Editing a minibinder against a C2 domain-containing protein

Target, a C2 domain-containing protein from Clupeocephala: MFSLLLQVCHAELHLATCFQPVNGRIQLQVLAAQNLPAPLSQGRAFFVKIEMQLQGTVVMKKKTHTLKSSGGQLTWTESFYFPFALDQGFLLSVKLYSRSSVRRKHYLGQVHLGFDSPTQEAAEQWRDSISHPEKMVAVWHRLSGF

Starting binder: PAERAMRILRRYEAYILRFARFVARNPHRFTEEQQRRMRRQIARFLRRVRRNMRRVLNGEGAEVLAELEAEEAAEMQ

Computed backbone of the complex, before any changes:
Amino acid sequence: MFSLLLQVCHAELHLATCFQPVNGRIQLQVLAAQNLPAPLSQGRAFFVKIEMQLQGTVVMKKKTHTLKSSGGQLTWTESFYFPFALDQGFLLSVKLYSRSSVRRKHYLGQVHLGFDSPTQEAAEQWRDSISHPEKMVAVWHRLSGF
Amino acid sequence: PAERAMRILRRYEAYILRFARFVARNPHRFTEEQQRRMRRQIARFLRRVRRNMRRVLNGEGAEVLAELEAEEAAEMQ
């Protein structure tokens, strides 16, 4: 229990964002994870769930494939597209989960992307993407529990 | 096809203009350099959309529609 919580504090996600104002969309690319928890029973797999919120209400959900890690690392390279509402409290909550072959999914942490993100790195990535339309901006993020 | 292409292009133009207003109303969110860059890009996007509108008005509506739908289909995969 304590070691899983500590590993959540160290686990990171590599996320890329690209603002496409012609289409009114934001692209999120879930690239990779690192410093994932050591497998307790080989075969541990991970996926990322993305929840799009408008003013605190989840209005869209998407998921990556579930893939097995190697050496605490995992690569997805999967893209998702969201209609970007400029003035409606837009937030992407990017959540990491693990899954065993016989167990429920286990939440490991998340990153919030948007102008109102609680973390400096995520808010800066967002501003960088919005101010560089059509440019892919990629940043590593340390996960948090909330 | 010309009418459908024009509907899509008007939606694009409307969003780009909303983006321009957003930048103007939120100067505290961006540096001066970022604001200048965004204004340049907004102008570029508007020119691109308005060029396609002219193509539709000049009888190329079916070609423009096919291009717009192909772009949307590729992004939704």
């Amino acid at each position: 229990m304590f070691s899983l919580l500590l590993q959540v504090c160290h686990a990171e996600l590599h996320l890329a964002t690209c603002f496409q104002p012609v289409n009114g969309r934001i692209q999120l690319q879930v690239l990779a994870a690192q410093n994932l928890p050591a497998p307790l029973s080989q075969g541990r797999a991970f996926f990322v769930k993305i929840e799009m919120q408008l003013q605190g209400t989840v209005v869209m959900k998407k998921k990556t494939h579930t893939l097995k890690s190697s050496g605490g690392q995992l690569t997805w390279t999967e893209s998702f597209y969201f209609p970007f509402a400029l003035d409606q409290g837009f937030l992407l909550s990017v959540k990491l989960y693990s899954r065993s072959s016989v167990r429920r999914k286990h939440y490991l942490g998340q990153v919030h992307l948007g102008f109102d993100s609680p973390t400096q790195e995520a808010a800066e990535q967002w501003r960088d993407s919005i101010s560089h339309p059509e440019k892919m901006v990629a940043v590593w993020h340390r996960l948090s529990g909330f | 096809p010309a009418e459908r292409a024009m509907r899509i292009l008007r939606r694009y133009e409307a969003y780009i203009l909303r983006f321009a207003r957003f930048v103007a109303r939120n100067p505290h969110r961006f540096t001066e350099e970022q604001q200048r860059r965004m204004r340049r890009q907004i102008a570029r996007f508007l020119r691109r959309v308005r060029r396609n509108m002219r193509r539709v008005l000049n009888g190329e509506g079916a070609e423009v529609l096919a291009e717009l739908e192909a772009e949307e289909a590729a992004e939704m995969q």

All structures and binding outcomes here are computed, not measured.

1. Problem: For target binding, is the binder edit F30N a predicted upgrade or downgrade? Solution: A large downgrade, so the start remains the parent sequence. In the binder's loop, F30 rests against target F115, I130 and S131, whereas the variant cannot be placed reliably. A small, polar asparagine probably cannot cover this largely nonpolar patch.

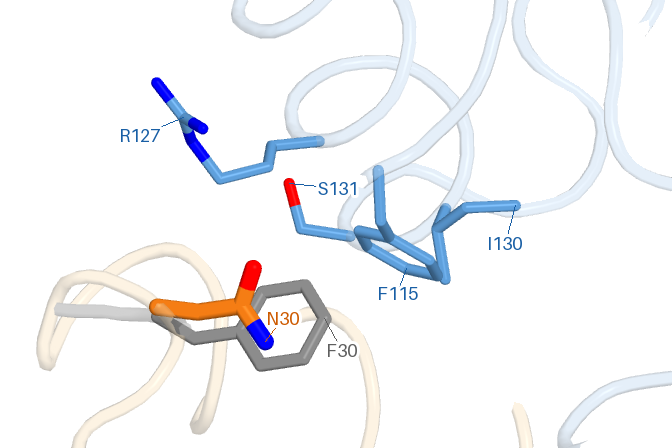
F30N overlaid on the parent's pose, with the old side chain gray, the new one orange, and target F115, R127, I130 and S131 blue. Each close-up shows one of several predicted models, with close polar atoms joined by dashes; the discussion ignores those that don't recur across predictions.

2. Problem: Is predicted binding better after M38F/E72D, or not? Solution: It is far worse, and both edits are dropped. M38 in helix 2 contacts target S131, and E72 in helix 3 forms a salt bridge with target R25. The variant has no dependable pose. Added bulk or shortened reach could be responsible, but this step cannot separate them.

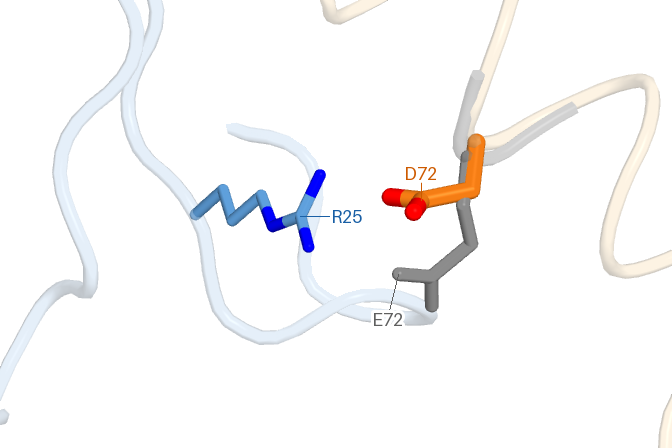
E72D overlaid on the parent's pose, beside target R25.

3. Problem: How should I16L/F45E rank against the parent sequence in modelled binding? Solution: Far below it, so neither edit stays. I16 in helix 1 meets target V22, while F45 in helix 2 lies against target P21, V22, P133 and E134. No convincing complex emerges. Replacing a ring with a negative charge near target E134 is a plausible cause, though I16L may contribute.

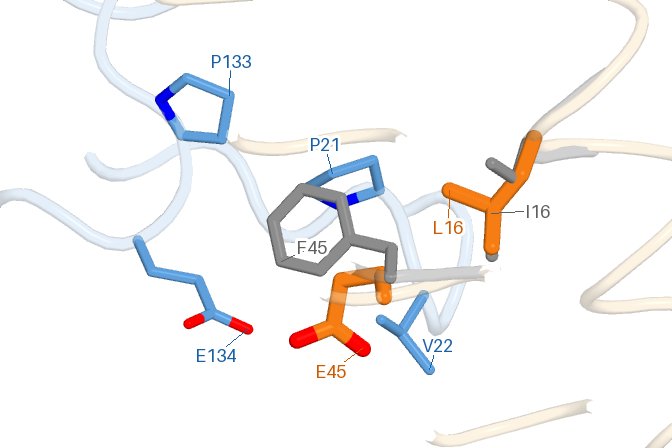
I16L/F45E overlaid on the parent's pose, with target P21, V22, P133 and E134.

4. Problem: Where is Q34N/M76E predicted to land relative to the parent sequence? Solution: Far below it, and the pair is discarded. Q34 in helix 2 hydrogen-bonds to target S131, and M76 in helix 3 grazes target R25. The variant's placement is uncertain. Asparagine may be too short to keep the hydrogen bond, but neither edit is tested alone.

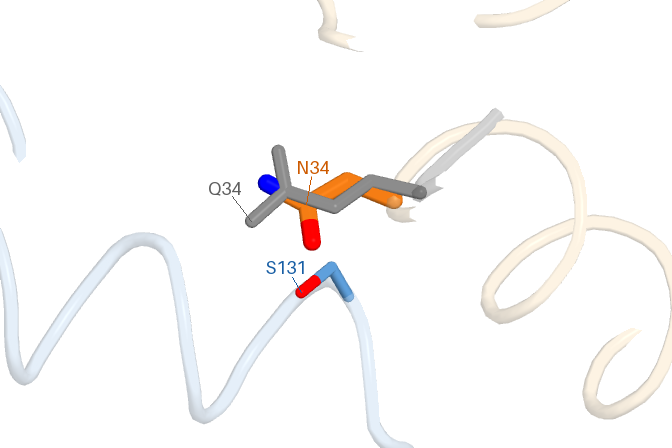
Q34N overlaid on the parent's pose, beside target S131.

5. Problem: What is R29Q/R44Y expected to do to binding? Solution: Diminish it, so the parent sequence stands. Loop residue 29 still touches target F115, but in helix 2, Y44 makes no lasting contact where R44 pairs with target E134. Binder F19 also loses target I130, and binder E75 its hydrogen bond to target N23. The missing salt bridge may be part of the cost.

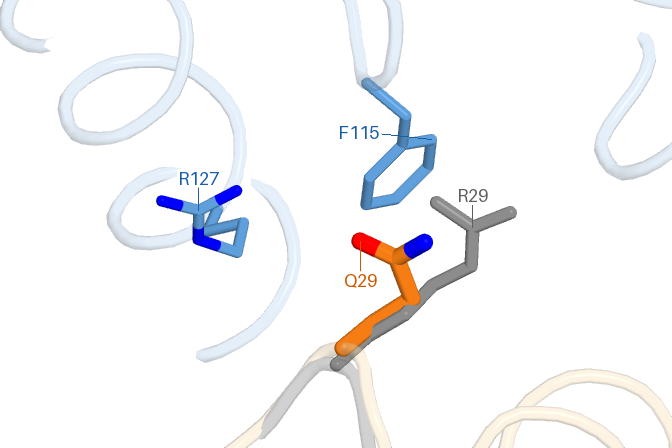
R29Q with target F115 and R127.

6. Problem: Is E72D/E75P a predicted upgrade or downgrade? Solution: Neither; it is a sideways move and is not kept. In helix 3, residue 72 trades its salt bridge with target R25 for a hydrogen bond to target N23. Residue 75 gives up its own bond to N23 and only brushes target Y81. Gains and losses may roughly cancel.

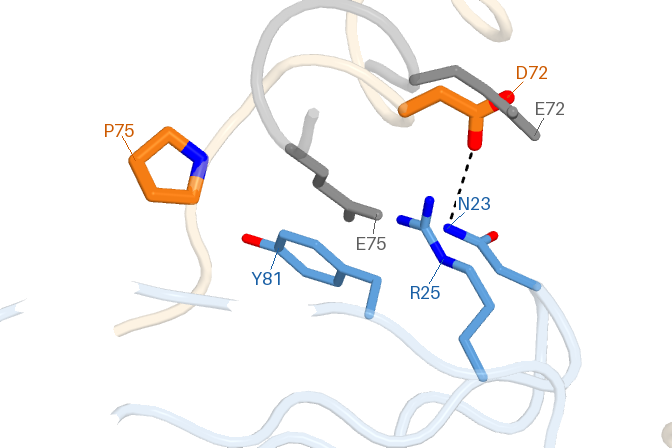
E72D/E75P with target N23, R25 and Y81, the old binder overlaid on the new pose.

7. Problem: Is computed binding better after Q34E/F45Y, or not? Solution: Better, yes, and this variant becomes the parent sequence. In helix 2, E34 stays against target S131, exchanging the hydrogen bond there for a salt bridge with target R127. Y45 keeps the ring contacts with target P21, V22 and P133 and adds a hydrogen bond to target E134. Binder M76 also settles against target R25. Both edits appear to complement a nearby charge, so neither earns sole credit.

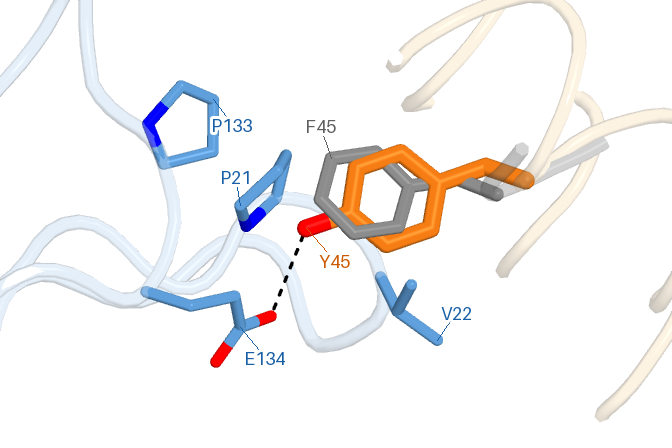
F45Y with target P21, V22, P133 and E134.

8. Problem: How should R37A/Y45R rank against the parent sequence in predicted binding? Solution: Far below it, and both edits are dropped. In helix 2, A37 loses the arginine's contact and hydrogen bond with target H132, while R45 only skims target V22, P133 and E134. Helix 1 contacts shift too: binder Y15 leaves target F19 and P21, and binder R18 gains target F84 and D87. A positive charge near target E134 seems a poor substitute for the ring, although either edit could be costly.

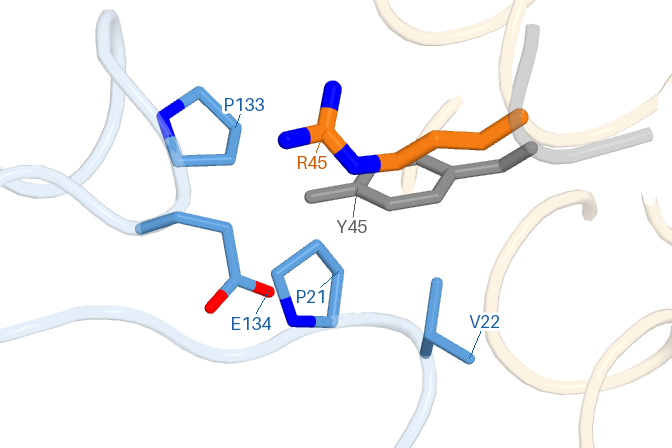
Y45R with target P21, V22, P133 and E134.

9. Problem: Where does F22D land in the predictions? Solution: Far below the parent sequence, which stands. F22 in helix 1 nestles against target L86 and F115, and with aspartate there is no reliable pose. These greasy side chains probably offer a carboxylate nothing in return for shedding its water.

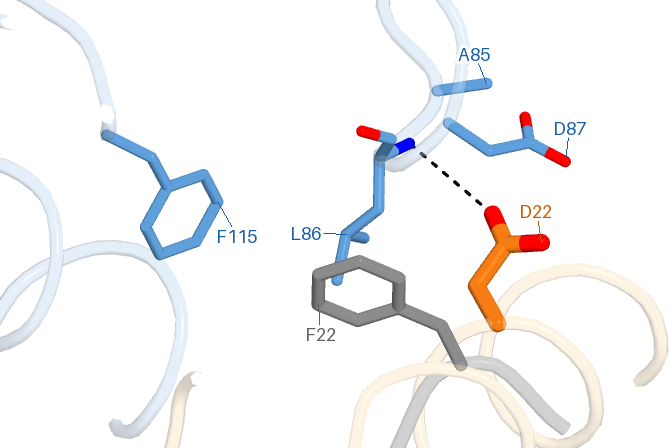
F22D with target A85, L86, D87 and F115.

10. Problem: What is F30I expected to do to binding? Solution: Diminish it greatly, so it is discarded. Loop residue F30 now spans target F115, R127, I130 and S131, and the variant cannot be positioned with confidence. Hydrophobicity alone seems insufficient, and the ring's reach and flat face may matter.

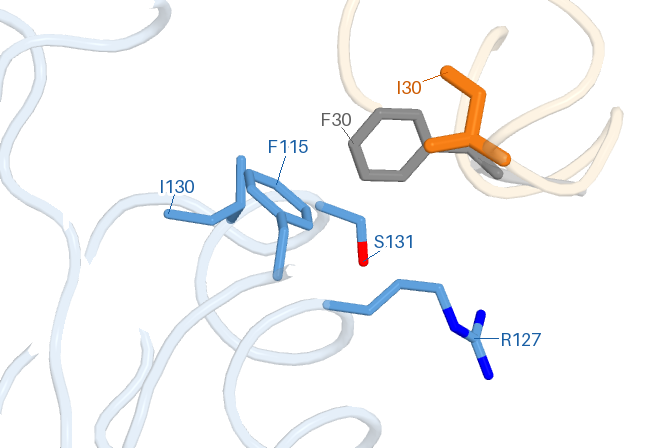
F30I overlaid on the parent's pose, with target F115, R127, I130 and S131.

11. Problem: Is R37H/E75A a modelled upgrade or downgrade? Solution: An upgrade, and both edits join the parent sequence. H37 remains against target H132 without the hydrogen bond. A75 gives up bonds to target N23, R25 and Y81, but its backbone bonds to target Q20, and binder E72 picks up N23. Alanine also removes a negative charge close to target E134. Relieved repulsion may explain the gain, though the edits are not separated, and E75P removes that charge in step 6 without net benefit.

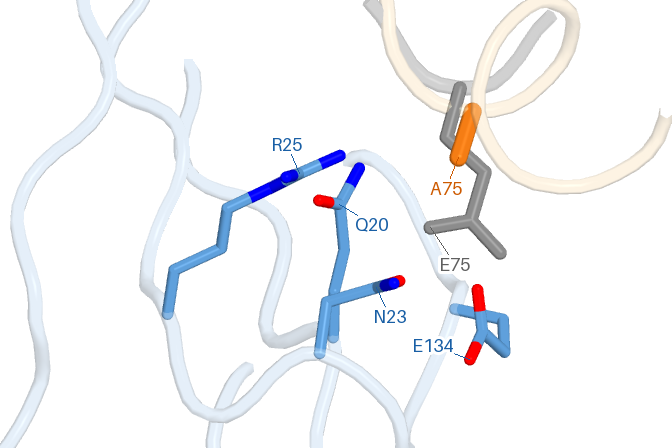
E75A with target Q20, N23, R25 and E134.

12. Problem: Is predicted binding better after I16M, or not? Solution: It is far worse, so I16 stays. In this parent, isoleucine only grazes target V22. Methionine reaches target P21, while binder F19 loses that proline and binder Y45 loses its hydrogen bond to target E134. The longer chain apparently crowds its neighbors.

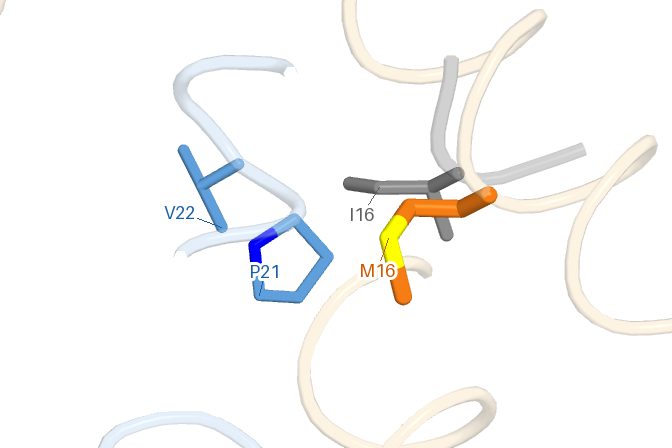
I16M with target P21 and V22.

13. Problem: How should F22Y/E72V rank in computed binding? Solution: Below the parent sequence, and neither edit is kept. Y22 meets target L86, D87 and F115 just as F22 does, but V72 forfeits the hydrogen bond to target N23 and the salt bridge with target R25. Binder Y15 also loses target F19, P21 and F84, despite gains elsewhere in helix 1. The lost polar bonds suggest a cost at 72, without clearing F22Y.

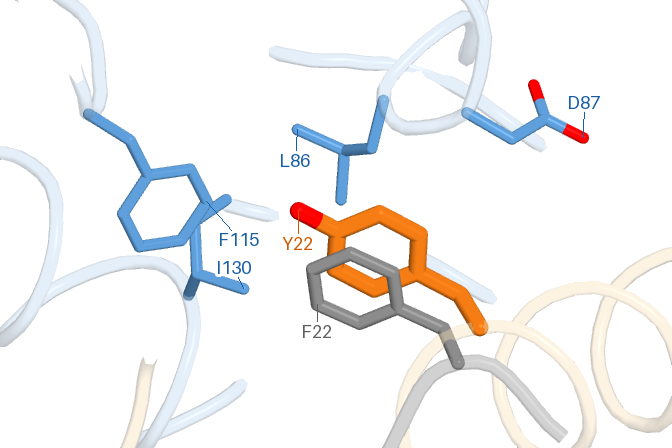
F22Y with target L86, D87, F115 and I130.

14. Problem: Where is H37T/Q77M predicted to land? Solution: Far below the parent sequence, which is retained. H37 leans on target H132, whereas T37 barely reaches target S131 and H132. The binder's last residue, 77, makes only glancing contact before and after. Threonine may be too short, though these contacts do not fully explain so large a drop.

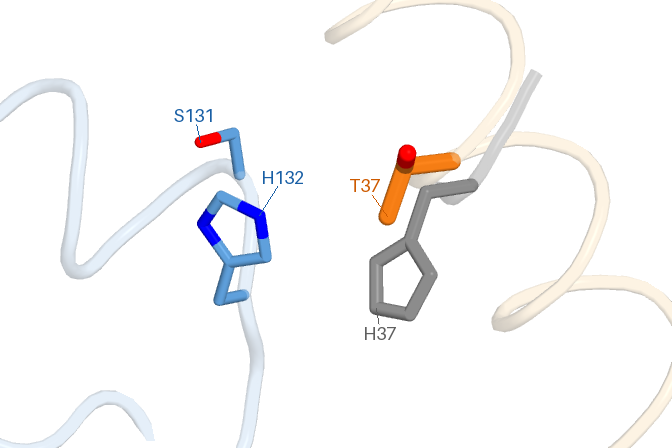
H37T with target S131 and H132.

15. Problem: What is Y15N expected to do to binding? Solution: Enhance it, and the edit joins the parent sequence. Y15 in helix 1 touches target F19, P21, G24 and L86 and hydrogen-bonds to the backbone of target F84. N15 keeps G24 and bonds instead to the backbone of target V22. Binder I16 closes onto V22, while binder F19 loses target L86. The smaller residue may let the helix sit more comfortably.

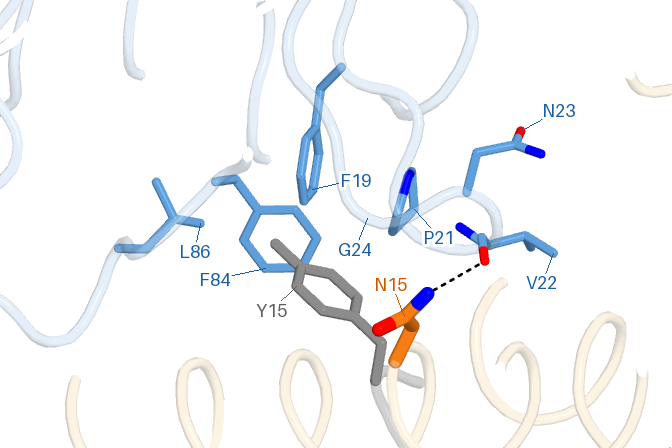
Y15N with target F19, P21, V22, N23, G24, F84 and L86.

16. Problem: Is M38Y a predicted upgrade or downgrade? Solution: A large downgrade, so M38 stays. Tyrosine keeps the contact with target S131, adds a hydrogen bond to it and reaches target I130. Binder R29 and H37 gain bonds too, but binder F30 loses target R127 and I130, and binder F19 loses target P133. A ring here probably displaces more valuable contacts, which also fits M38F in step 2.

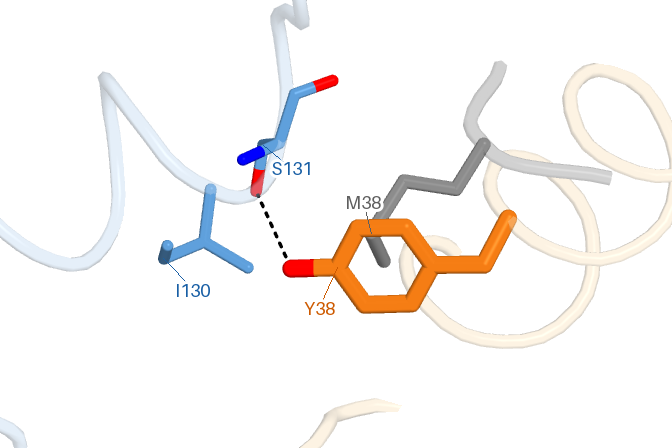
M38Y with target I130 and S131.

17. Problem: Is modelled binding better after F30V/E34Y, or not? Solution: It is worse, and both edits are dropped. V30 retains target R127 but loses F115, I130 and S131. Y34 keeps target R127 and S131, adding target H132 and a hydrogen bond to target E124. These additions may partly offset losing the ring at 30, since the drop is milder than in steps 1 and 10.

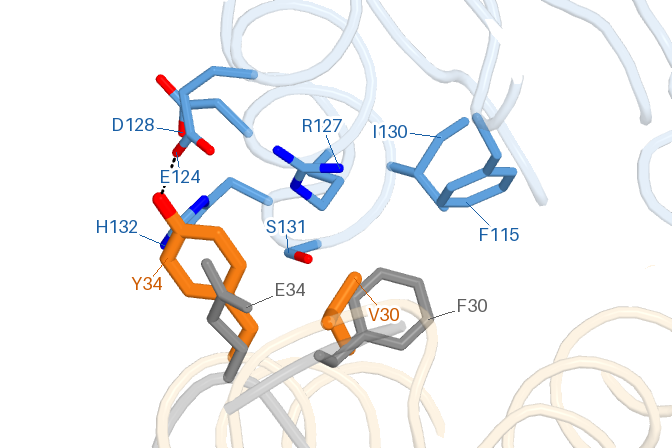
F30V/E34Y with target F115, E124, R127, D128, I130, S131 and H132.

The best design, Y15N/Q34E/R37H/F45Y/E75A, has a confidently modelled interface and is predicted to bind far better than the start: PAERAMRILRRYEANILRFARFVARNPHRFTEEEQRHMRRQIARYLRRVRRNMRRVLNGEGAEVLAELEAEEAAAMQ

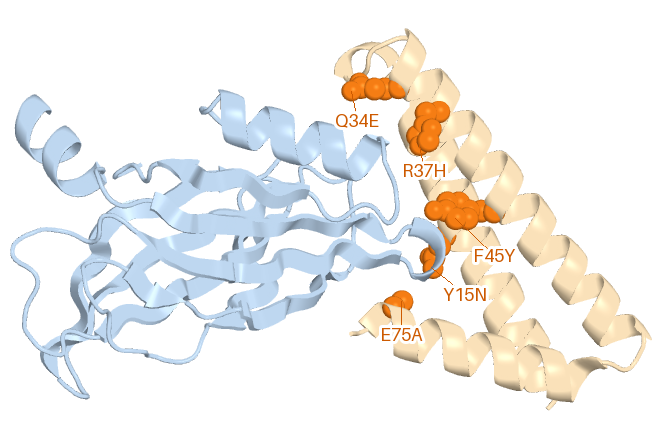
The final complex, with the target pale blue, the binder pale orange and side chains that differ from the start as orange spheres.

The predictions favor a binder whose rings cover the target's nonpolar patches: F19 against target F19, P21 and P133, F22 against target L86 and F115, and F30 against target F115 and I130. Tyrosine suits binder position 45, covering target P21, V22 and P133 while bonding to E134. Nearby, the binder does best with a small polar asparagine at 15, isoleucine at 16 and a flexible methionine at 38.

On the weaker evidence of paired edits, the predictions also favor binder E34 near target R127, H37 against target H132, E72 bonding to target N23 and R25, and alanine at 75. They disfavor removing the rings at binder positions 22, 30 and 45, placing a small residue at 37, lengthening 16 or putting a ring at 38, even when the replacement makes new contacts of its own.